# Fitting a nanobody around an aspartate

Let's begin with an aspartate that sits on a β-strand, just ahead of a pair of prolines. It belongs to our target, an archaeal dinitrogenase iron-molybdenum cofactor biosynthesis protein, and our binder is a 119-residue nanobody. Every structure and every effect on binding here comes from computation, not from experiment.

Here is the target: MKKIAFPVNDQKGIDGTISGHFGAAKYFFLVDVDEQSRDVKDQSFIDNPPHSLGGCMMPVRLLAENGANMLVVGGIGMRPLMGFRQAGITVMHNSNPDVTIGALVKDLDKLPIIDQSTCGGH

And here is the starting nanobody: EVQLVESGGGVVQPGGSLRLSCAASGSPFRINIAAWYRQAPGKQRELVALIYGGRVTDSADSVKGRFTISRVNAKDTVYLQMNSLRPEDTALYYCYMSFRYGPLSDHYWGQGTLVTVSS

The predicted pose of the binder on its target:
Amino acid sequence: MKKIAFPVNDQKGIDGTISGHFGAAKYFFLVDVDEQSRDVKDQSFIDNPPHSLGGCMMPVRLLAENGANMLVVGGIGMRPLMGFRQAGITVMHNSNPDVTIGALVKDLDKLPIIDQSTCGGH
Amino acid sequence: EVQLVESGGGVVQPGGSLRLSCAASGSPFRINIAAWYRQAPGKQRELVALIYGGRVTDSADSVKGRFTISRVNAKDTVYLQMNSLRPEDTALYYCYMSFRYGPLSDHYWGQGTLVTVSS
Repeated sequence: MKKIAFPVNDQKGIDGTISGHFGAAKYFFLVDVDEQSRDVKDQSFIDNPPHSLGGCMMPVRLLAENGANMLVVGGIGMRPLMGFRQAGITVMHNSNPDVTIGALVKDLDKLPIIDQSTCGGH
Repeated sequence: EVQLVESGGGVVQPGGSLRLSCAASGSPFRINIAAWYRQAPGKQRELVALIYGGRVTDSADSVKGRFTISRVNAKDTVYLQMNSLRPEDTALYYCYMSFRYGPLSDHYWGQGTLVTVSS
């Protein structure tokens, strides 16, 4: 069982798409996935309270406290990436802004892991 | 509809203290996240302090060690204790609360309470 976080700007769930702006996303969509079947076992949203400039570390805290194992982003800065690594949260890259979260879950093993900061989240 | 009402703002000298309160009315929904924001004239609104789950807190570097966010478990009330106040803390302070409704989440803002720190 894995808990996967997706930054989102609405609450459409698996039919929605991820936000391209990790730190500016309105919510995180949390999905509990059976690793073998890829079945969605649970879904929930948490608010991502608005940040001032430079306030990117709060999402690391929020996702860690909610038990996230993985995060899928379009891009992420070095500081939050290091924070996620320290929290044991694997950060994965999605380059296609039009793909649904449901499709990302089905093809989760095809998403590359981010080992260093990539530009594209803002 | 949930409404958030701030209180406790006012005028204080540098080095003084104030305690802000934010009360949620209309429902005993589970507060998931509560936070205080502030906006000084001509500046962008900024996060001051946040409490998640009633226990885990974080605060902006500019107020760390001086401001403490807390929550009373028996009430839908969140507090900001502000100590060692400085003129640069002068701002309109806003309450933010996020509530969970099953799998969904929603949030509300208060109207703000003014804090003025002047000699």

Numbering runs sequentially along each chain, with no antibody scheme. The aspartate is the target's D47, and the binder's CDR3 lies along its strand. CDR2 faces a target helix carrying M58, R61, L62, E65 and N66, while the binder's Y37 and W109 rest against the target's P50. A script chooses the mutations, and each candidate is built on the best design so far, which we'll call the working design.

## 1. N32Q

The binder's N32, in CDR1, only grazes the target's I46. The model suggests that N32Q leaves affinity for the target higher than before, so we keep it.

Q32 lies against I46 and hydrogen-bonds to the target backbone at F45 and D47. The extra methylene probably brings the amide within reach of the strand. That seems to outweigh a cost in CDR3, where S105 loses its contact with I46 and its hydrogen bond to D47.

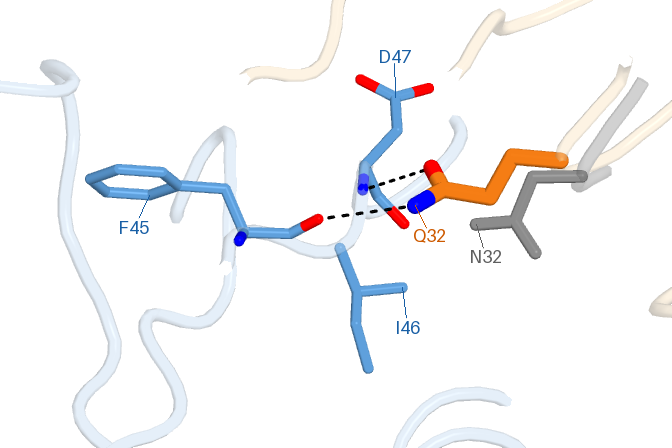
N32Q beside the target's F45, I46 and D47, with the old side chain gray, the new one orange and target residues blue. Throughout, dashed lines are the polar contacts of just the one model drawn; the text goes by what most predictions agree on, which may be fewer bonds.

## 2. I33K

Next door, the binder's I33 rests on the target's D47, P49 and L62. So, the I33K variant versus the working design: the variant is predicted to bind far more weakly.

No reliable pose emerges, so we have no new contacts to read. Lysine might seem a partner for D47, but it probably puts a charge where proline and leucine favor a nonpolar neighbor.

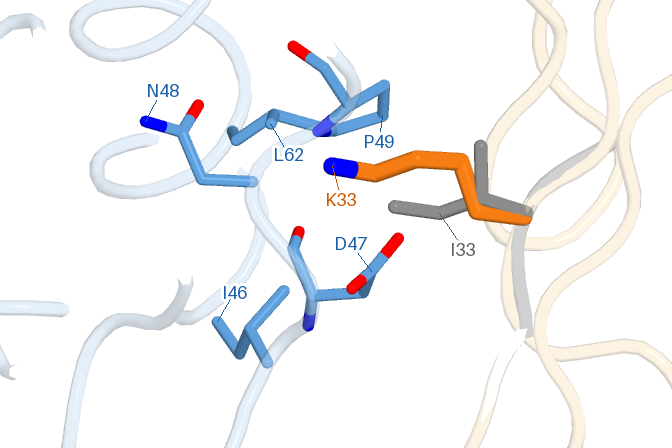
I33K, laid onto the earlier pose, near the target's I46, D47, P49 and L62.

## 3. D58W + S98R + S105N

The binder's D58 brushes the target's R61, and S98 sits against D47. S105 touches the target's F45 and makes a backbone hydrogen bond to Q11. Once D58W + S98R + S105N is made, the binder is expected to grip the target much more loosely.

The model cannot place it with confidence. Tryptophan and arginine add considerable bulk, so crowding is plausible, but we cannot single out one mutation.

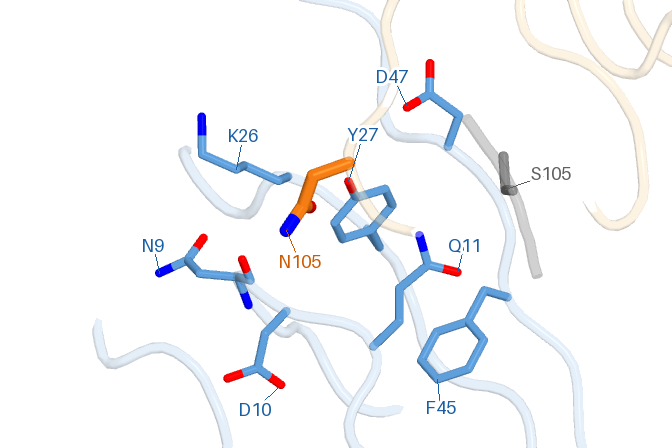
S105N, laid onto the earlier pose, near the target's Q11, Y27, F45 and D47.

## 4. Y52H

In CDR2, Y52 lies against the target's L62, E65 and N66, hydrogen-bonding to N66. Introducing Y52H increases predicted affinity, and it joins the working design.

H52 still touches L62 and E65, and now hydrogen-bonds to both E65 and N66. The binder's R55 also gains a salt bridge to E65, and its T57 settles against R61 and L62. The smaller ring may let the whole loop sit closer to the helix.

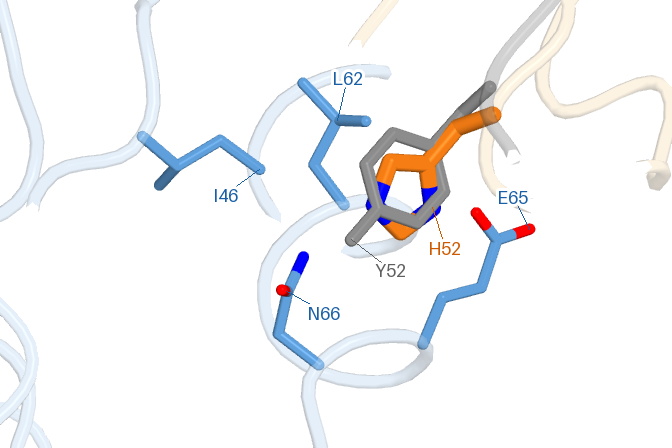
Y52H with the target's I46, L62, E65 and N66.

## 5. R55V + D58S

The binder's R55 has that salt bridge to E65, while its D58 now pairs with the target's R61 and touches the target's M58. R55V + D58S greatly weakens predicted binding.

There is no dependable pose to inspect. Both charge pairs are removed and both side chains get shorter, which may leave CDR2 with too little hold on the helix. We can't say which loss matters more.

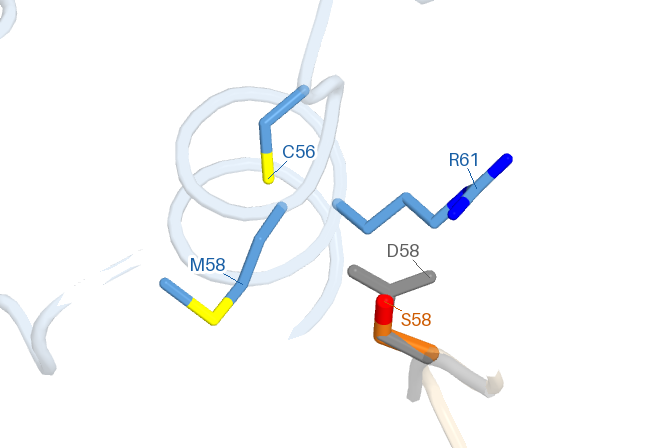
D58S, laid onto the earlier pose, near the target's C56, M58 and R61.

## 6. S98T

Back in CDR3, S98 sits against the target's D47. The model suggests that S98T leaves affinity lower than before.

T98 still touches D47. The binder's S105 regains its hydrogen bond to that aspartate, while Q32 loses its bond to the D47 backbone. The added methyl may shift the local geometry unfavorably, though this exchange of bonds doesn't clearly explain the drop.

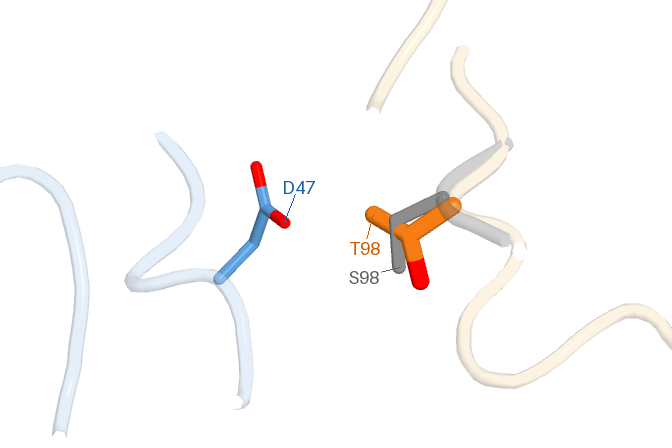
S98T beside the target's D47.

## 7. H107D

The binder's H107 leans on the target's D47 and hydrogen-bonds to it. Set the H107D variant against the working design, and the variant is predicted to bind far more weakly.

No convincing complex forms in the model. We have probably traded a hydrogen-bond donor for a carboxylate that repels D47.

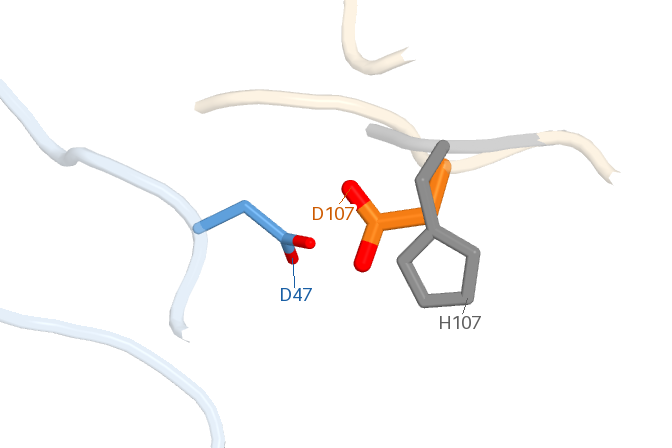
H107D, laid onto the earlier pose, beside the target's D47.

## 8. Q32F + P103L + S105K

All of these positions meet the target's strand. Q32 bonds to its backbone at F45 and D47, P103 pairs backbone to backbone with F45, and S105 touches F45 and bonds to Q11. With Q32F + P103L + S105K, the binder is expected to hold the target much more loosely.

Its placement is uncertain. Phenylalanine cannot make glutamine's side-chain hydrogen bonds, which is one likely cost, but the other mutations may contribute too.

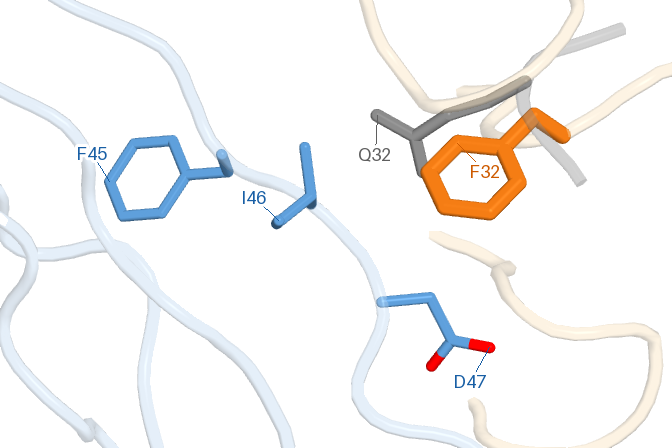
Q32F with the target's F45, I46 and D47.

## 9. H107E

We return to the binder's H107, hydrogen-bonded to the target's D47, with a longer replacement. Introducing H107E sharply decreases predicted affinity.

Again there is no trustworthy pose. Acids of both lengths fare badly, which points to their charge, or the loss of histidine's hydrogen bond, more than to reach.

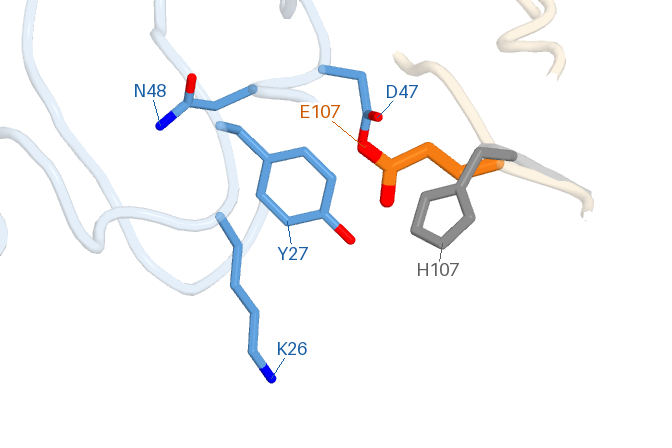
H107E, laid onto the earlier pose, near the target's K26, Y27, D47 and N48.

## 10. S98Y

Here the binder's S98, against the target's D47, becomes aromatic. S98Y greatly weakens predicted binding.

The model finds no settled arrangement. Together with the earlier arginine candidate, this suggests there is little room for a large side chain beside the aspartate.

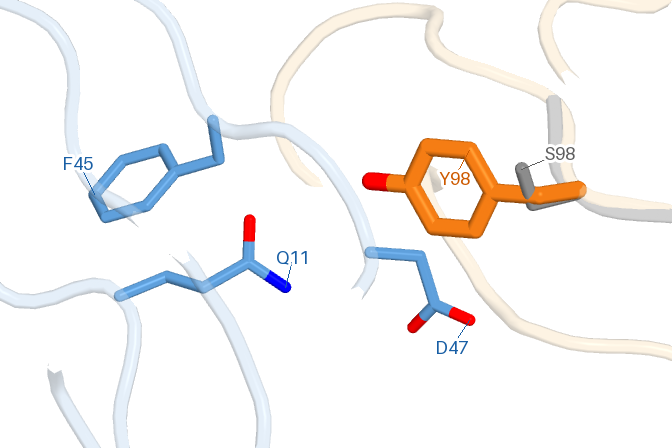
S98Y, laid onto the earlier pose, near the target's Q11, F45 and D47.

## 11. D58M + P103I

The binder's D58 has its salt bridge to R61 and touches the target's M58, while P103 pairs with the backbone of F45. The model suggests that D58M + P103I leaves affinity higher than before, and both mutations go forward.

The binder's new methionine lies against the target's M58 and R61. I103 keeps the backbone bond and adds contact with the target's Q43. Added packing plausibly makes up for the salt bridge, though we can't divide the credit. Neither that bridge nor the proline appears essential.

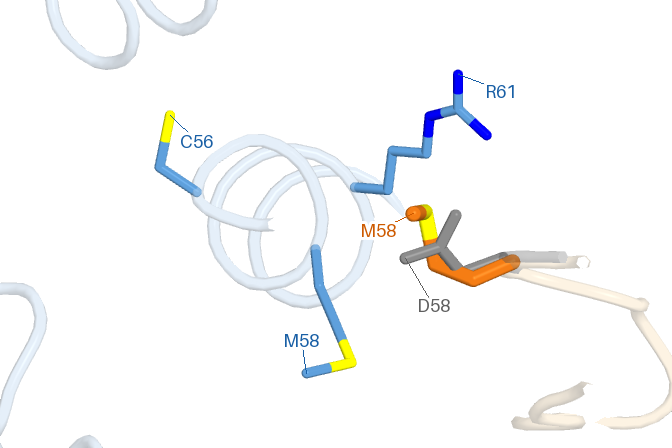
D58M on the binder, near the target's C56, M58 and R61.

## 12. G54P

The binder's G54, in CDR2, makes no lasting contact with the target. So, G54P versus the working design: the variant is predicted to bind more weakly.

P54 makes no lasting contact either, but nearby H52 loses its hydrogen bond to the target's E65. Proline restricts the backbone where glycine leaves it free, so it probably acts through the shape of the loop.

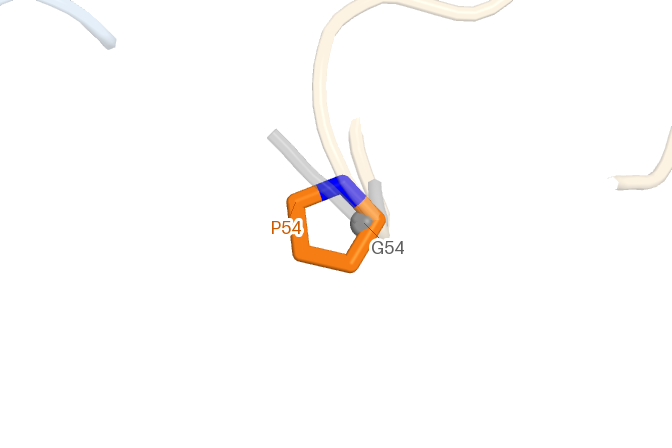
G54P, with no target residue close enough to be drawn.

## 13. I33S + T57D + L104I

The binder's I33 touches the target's I46, D47, P49 and L62. T57 lies against R61, L62 and E65, with a backbone bond to R61 and a hydrogen bond to E65. L104 covers Q11 and F45. Once I33S + T57D + L104I is made, the binder is expected to grip more loosely.

S33 only skims P49, D57 retains just the backbone bond, and H52 loses its bond to E65. I104 keeps leucine's partners. New contacts appear, including the binder's E46 with the target's L53, but the lost packing and bonds at positions 33, 52 and 57 likely outweigh them.

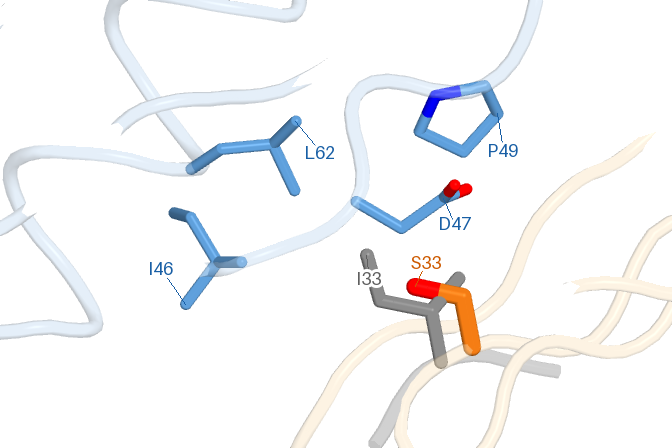
I33S near the target's I46, D47, P49 and L62.

## 14. S98V + L104Y + S105V

In CDR3, S98 touches the target's D47, L104 covers Q11 and F45, and S105 touches F45 while its backbone bonds to Q11. Introducing S98V + L104Y + S105V increases predicted affinity, and this becomes the working design.

V98 and Y104 keep the same partners. V105 keeps the backbone bond and now rests on Y27, F45 and D47. The binder's I103 gains packing on F45, while I33 slips off D47. Better nonpolar coverage of the target's aromatics is a likely explanation. Notice that valine is about the size of threonine, which scored a loss alone at position 98, so V98 may be helping or merely carried by its companions.

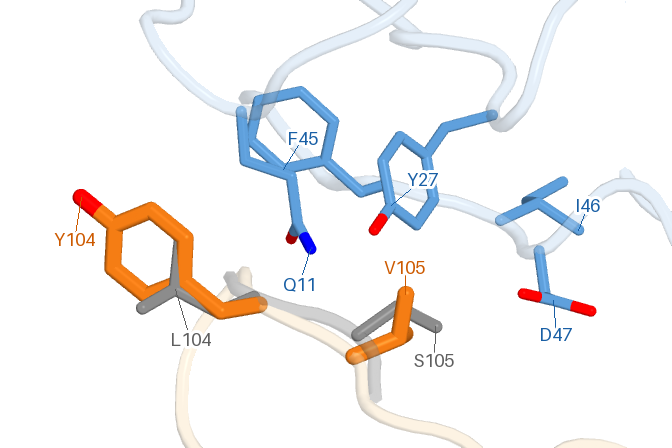
S105V + L104Y with the target's Q11, Y27, F45, I46 and D47.

## 15. I33L + T57V + Y96W

The binder's I33 rests on the target's P49 and L62, and T57 holds R61, L62 and E65. Y96 hydrogen-bonds to D47 and lies against P49 and P50. I33L + T57V + Y96W weakens predicted binding.

L33, W96 and H107 all gain packing on D47, and R55 trades packing on E65 for a salt bridge. But W96 lacks tyrosine's hydrogen bond, V57 retains only the backbone bond to R61, and H52 loses its bond to E65. The missing hydroxyls may be the cost, although neither is tested alone.

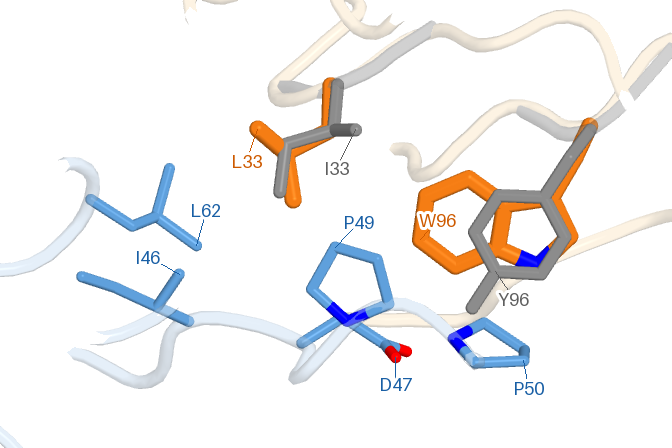
I33L + Y96W near the target's D47, P49, P50 and L62.

## 16. L50P

At the base of CDR2, L50 spans the target's P49 and M58. The model suggests that L50P leaves affinity lower than before.

The new proline touches only the target's M58. The binder's I33 regains D47, but T57 loses its packing on R61 and L62 and its hydrogen bond to E65. Proline probably both shortens the reach and distorts the strand supporting the loop.

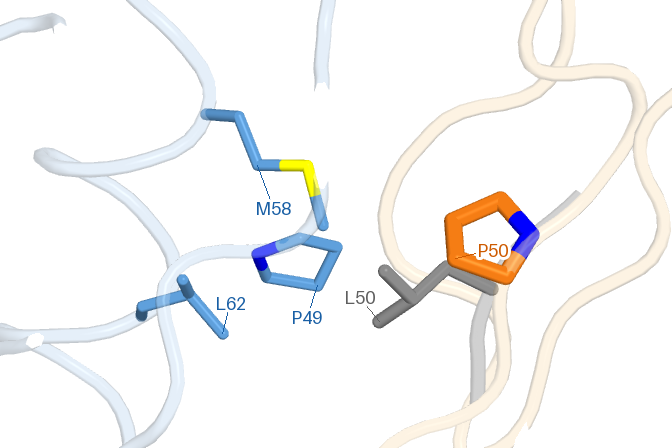
L50P near the target's P49, M58 and L62.

## What this target wants

The best design is candidate 14, carrying N32Q + Y52H + D58M + S98V + P103I + L104Y + S105V. It is predicted to bind far better than the start, with a confidently modelled interface.

Its sequence is: EVQLVESGGGVVQPGGSLRLSCAASGSPFRIQIAAWYRQAPGKQRELVALIHGGRVTMSADSVKGRFTISRVNAKDTVYLQMNSLRPEDTALYYCYMVFRYGIYVDHYWGQGTLVTVSS

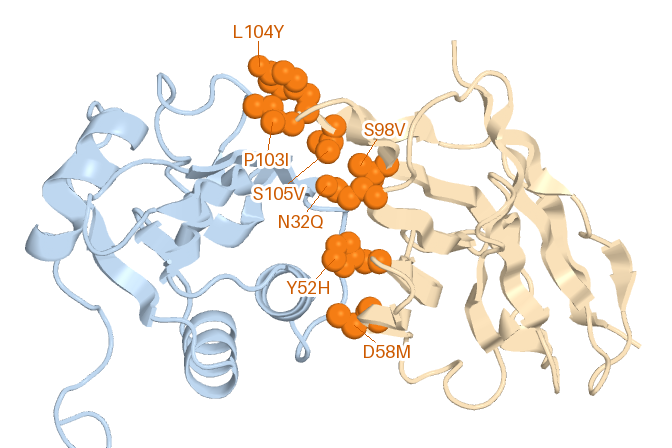
The final complex, with the target pale blue, the binder pale orange and side chains that differ from the start as orange spheres.

Around the target's D47, the predictions favor hydrogen-bond donors, the binder's Y96 and H107, with a small residue at 98. Along the same strand, they favor Q32 reaching the backbone, and I103, Y104 and V105 covering F45 and its neighbors while preserving their backbone bonds.

The target's prolines suit nonpolar and aromatic partners: the binder's I33 and L50 on P49, and Y37 and W109 on P50. On the helix, the favored arrangement has the binder's H52 bonding to E65 and N66, T57 bonding to R61 and E65, and R55 alongside E65, with the binder's methionine 58 against the target's M57 and M58. Several of these preferences rest on combined mutations, and Y37 and W109 are never varied.

The predictions argue against acids at binder position 107, bulk at 98, lysine at 33, and proline at 50 or 54, where it appears to loosen the loop's hold on the helix.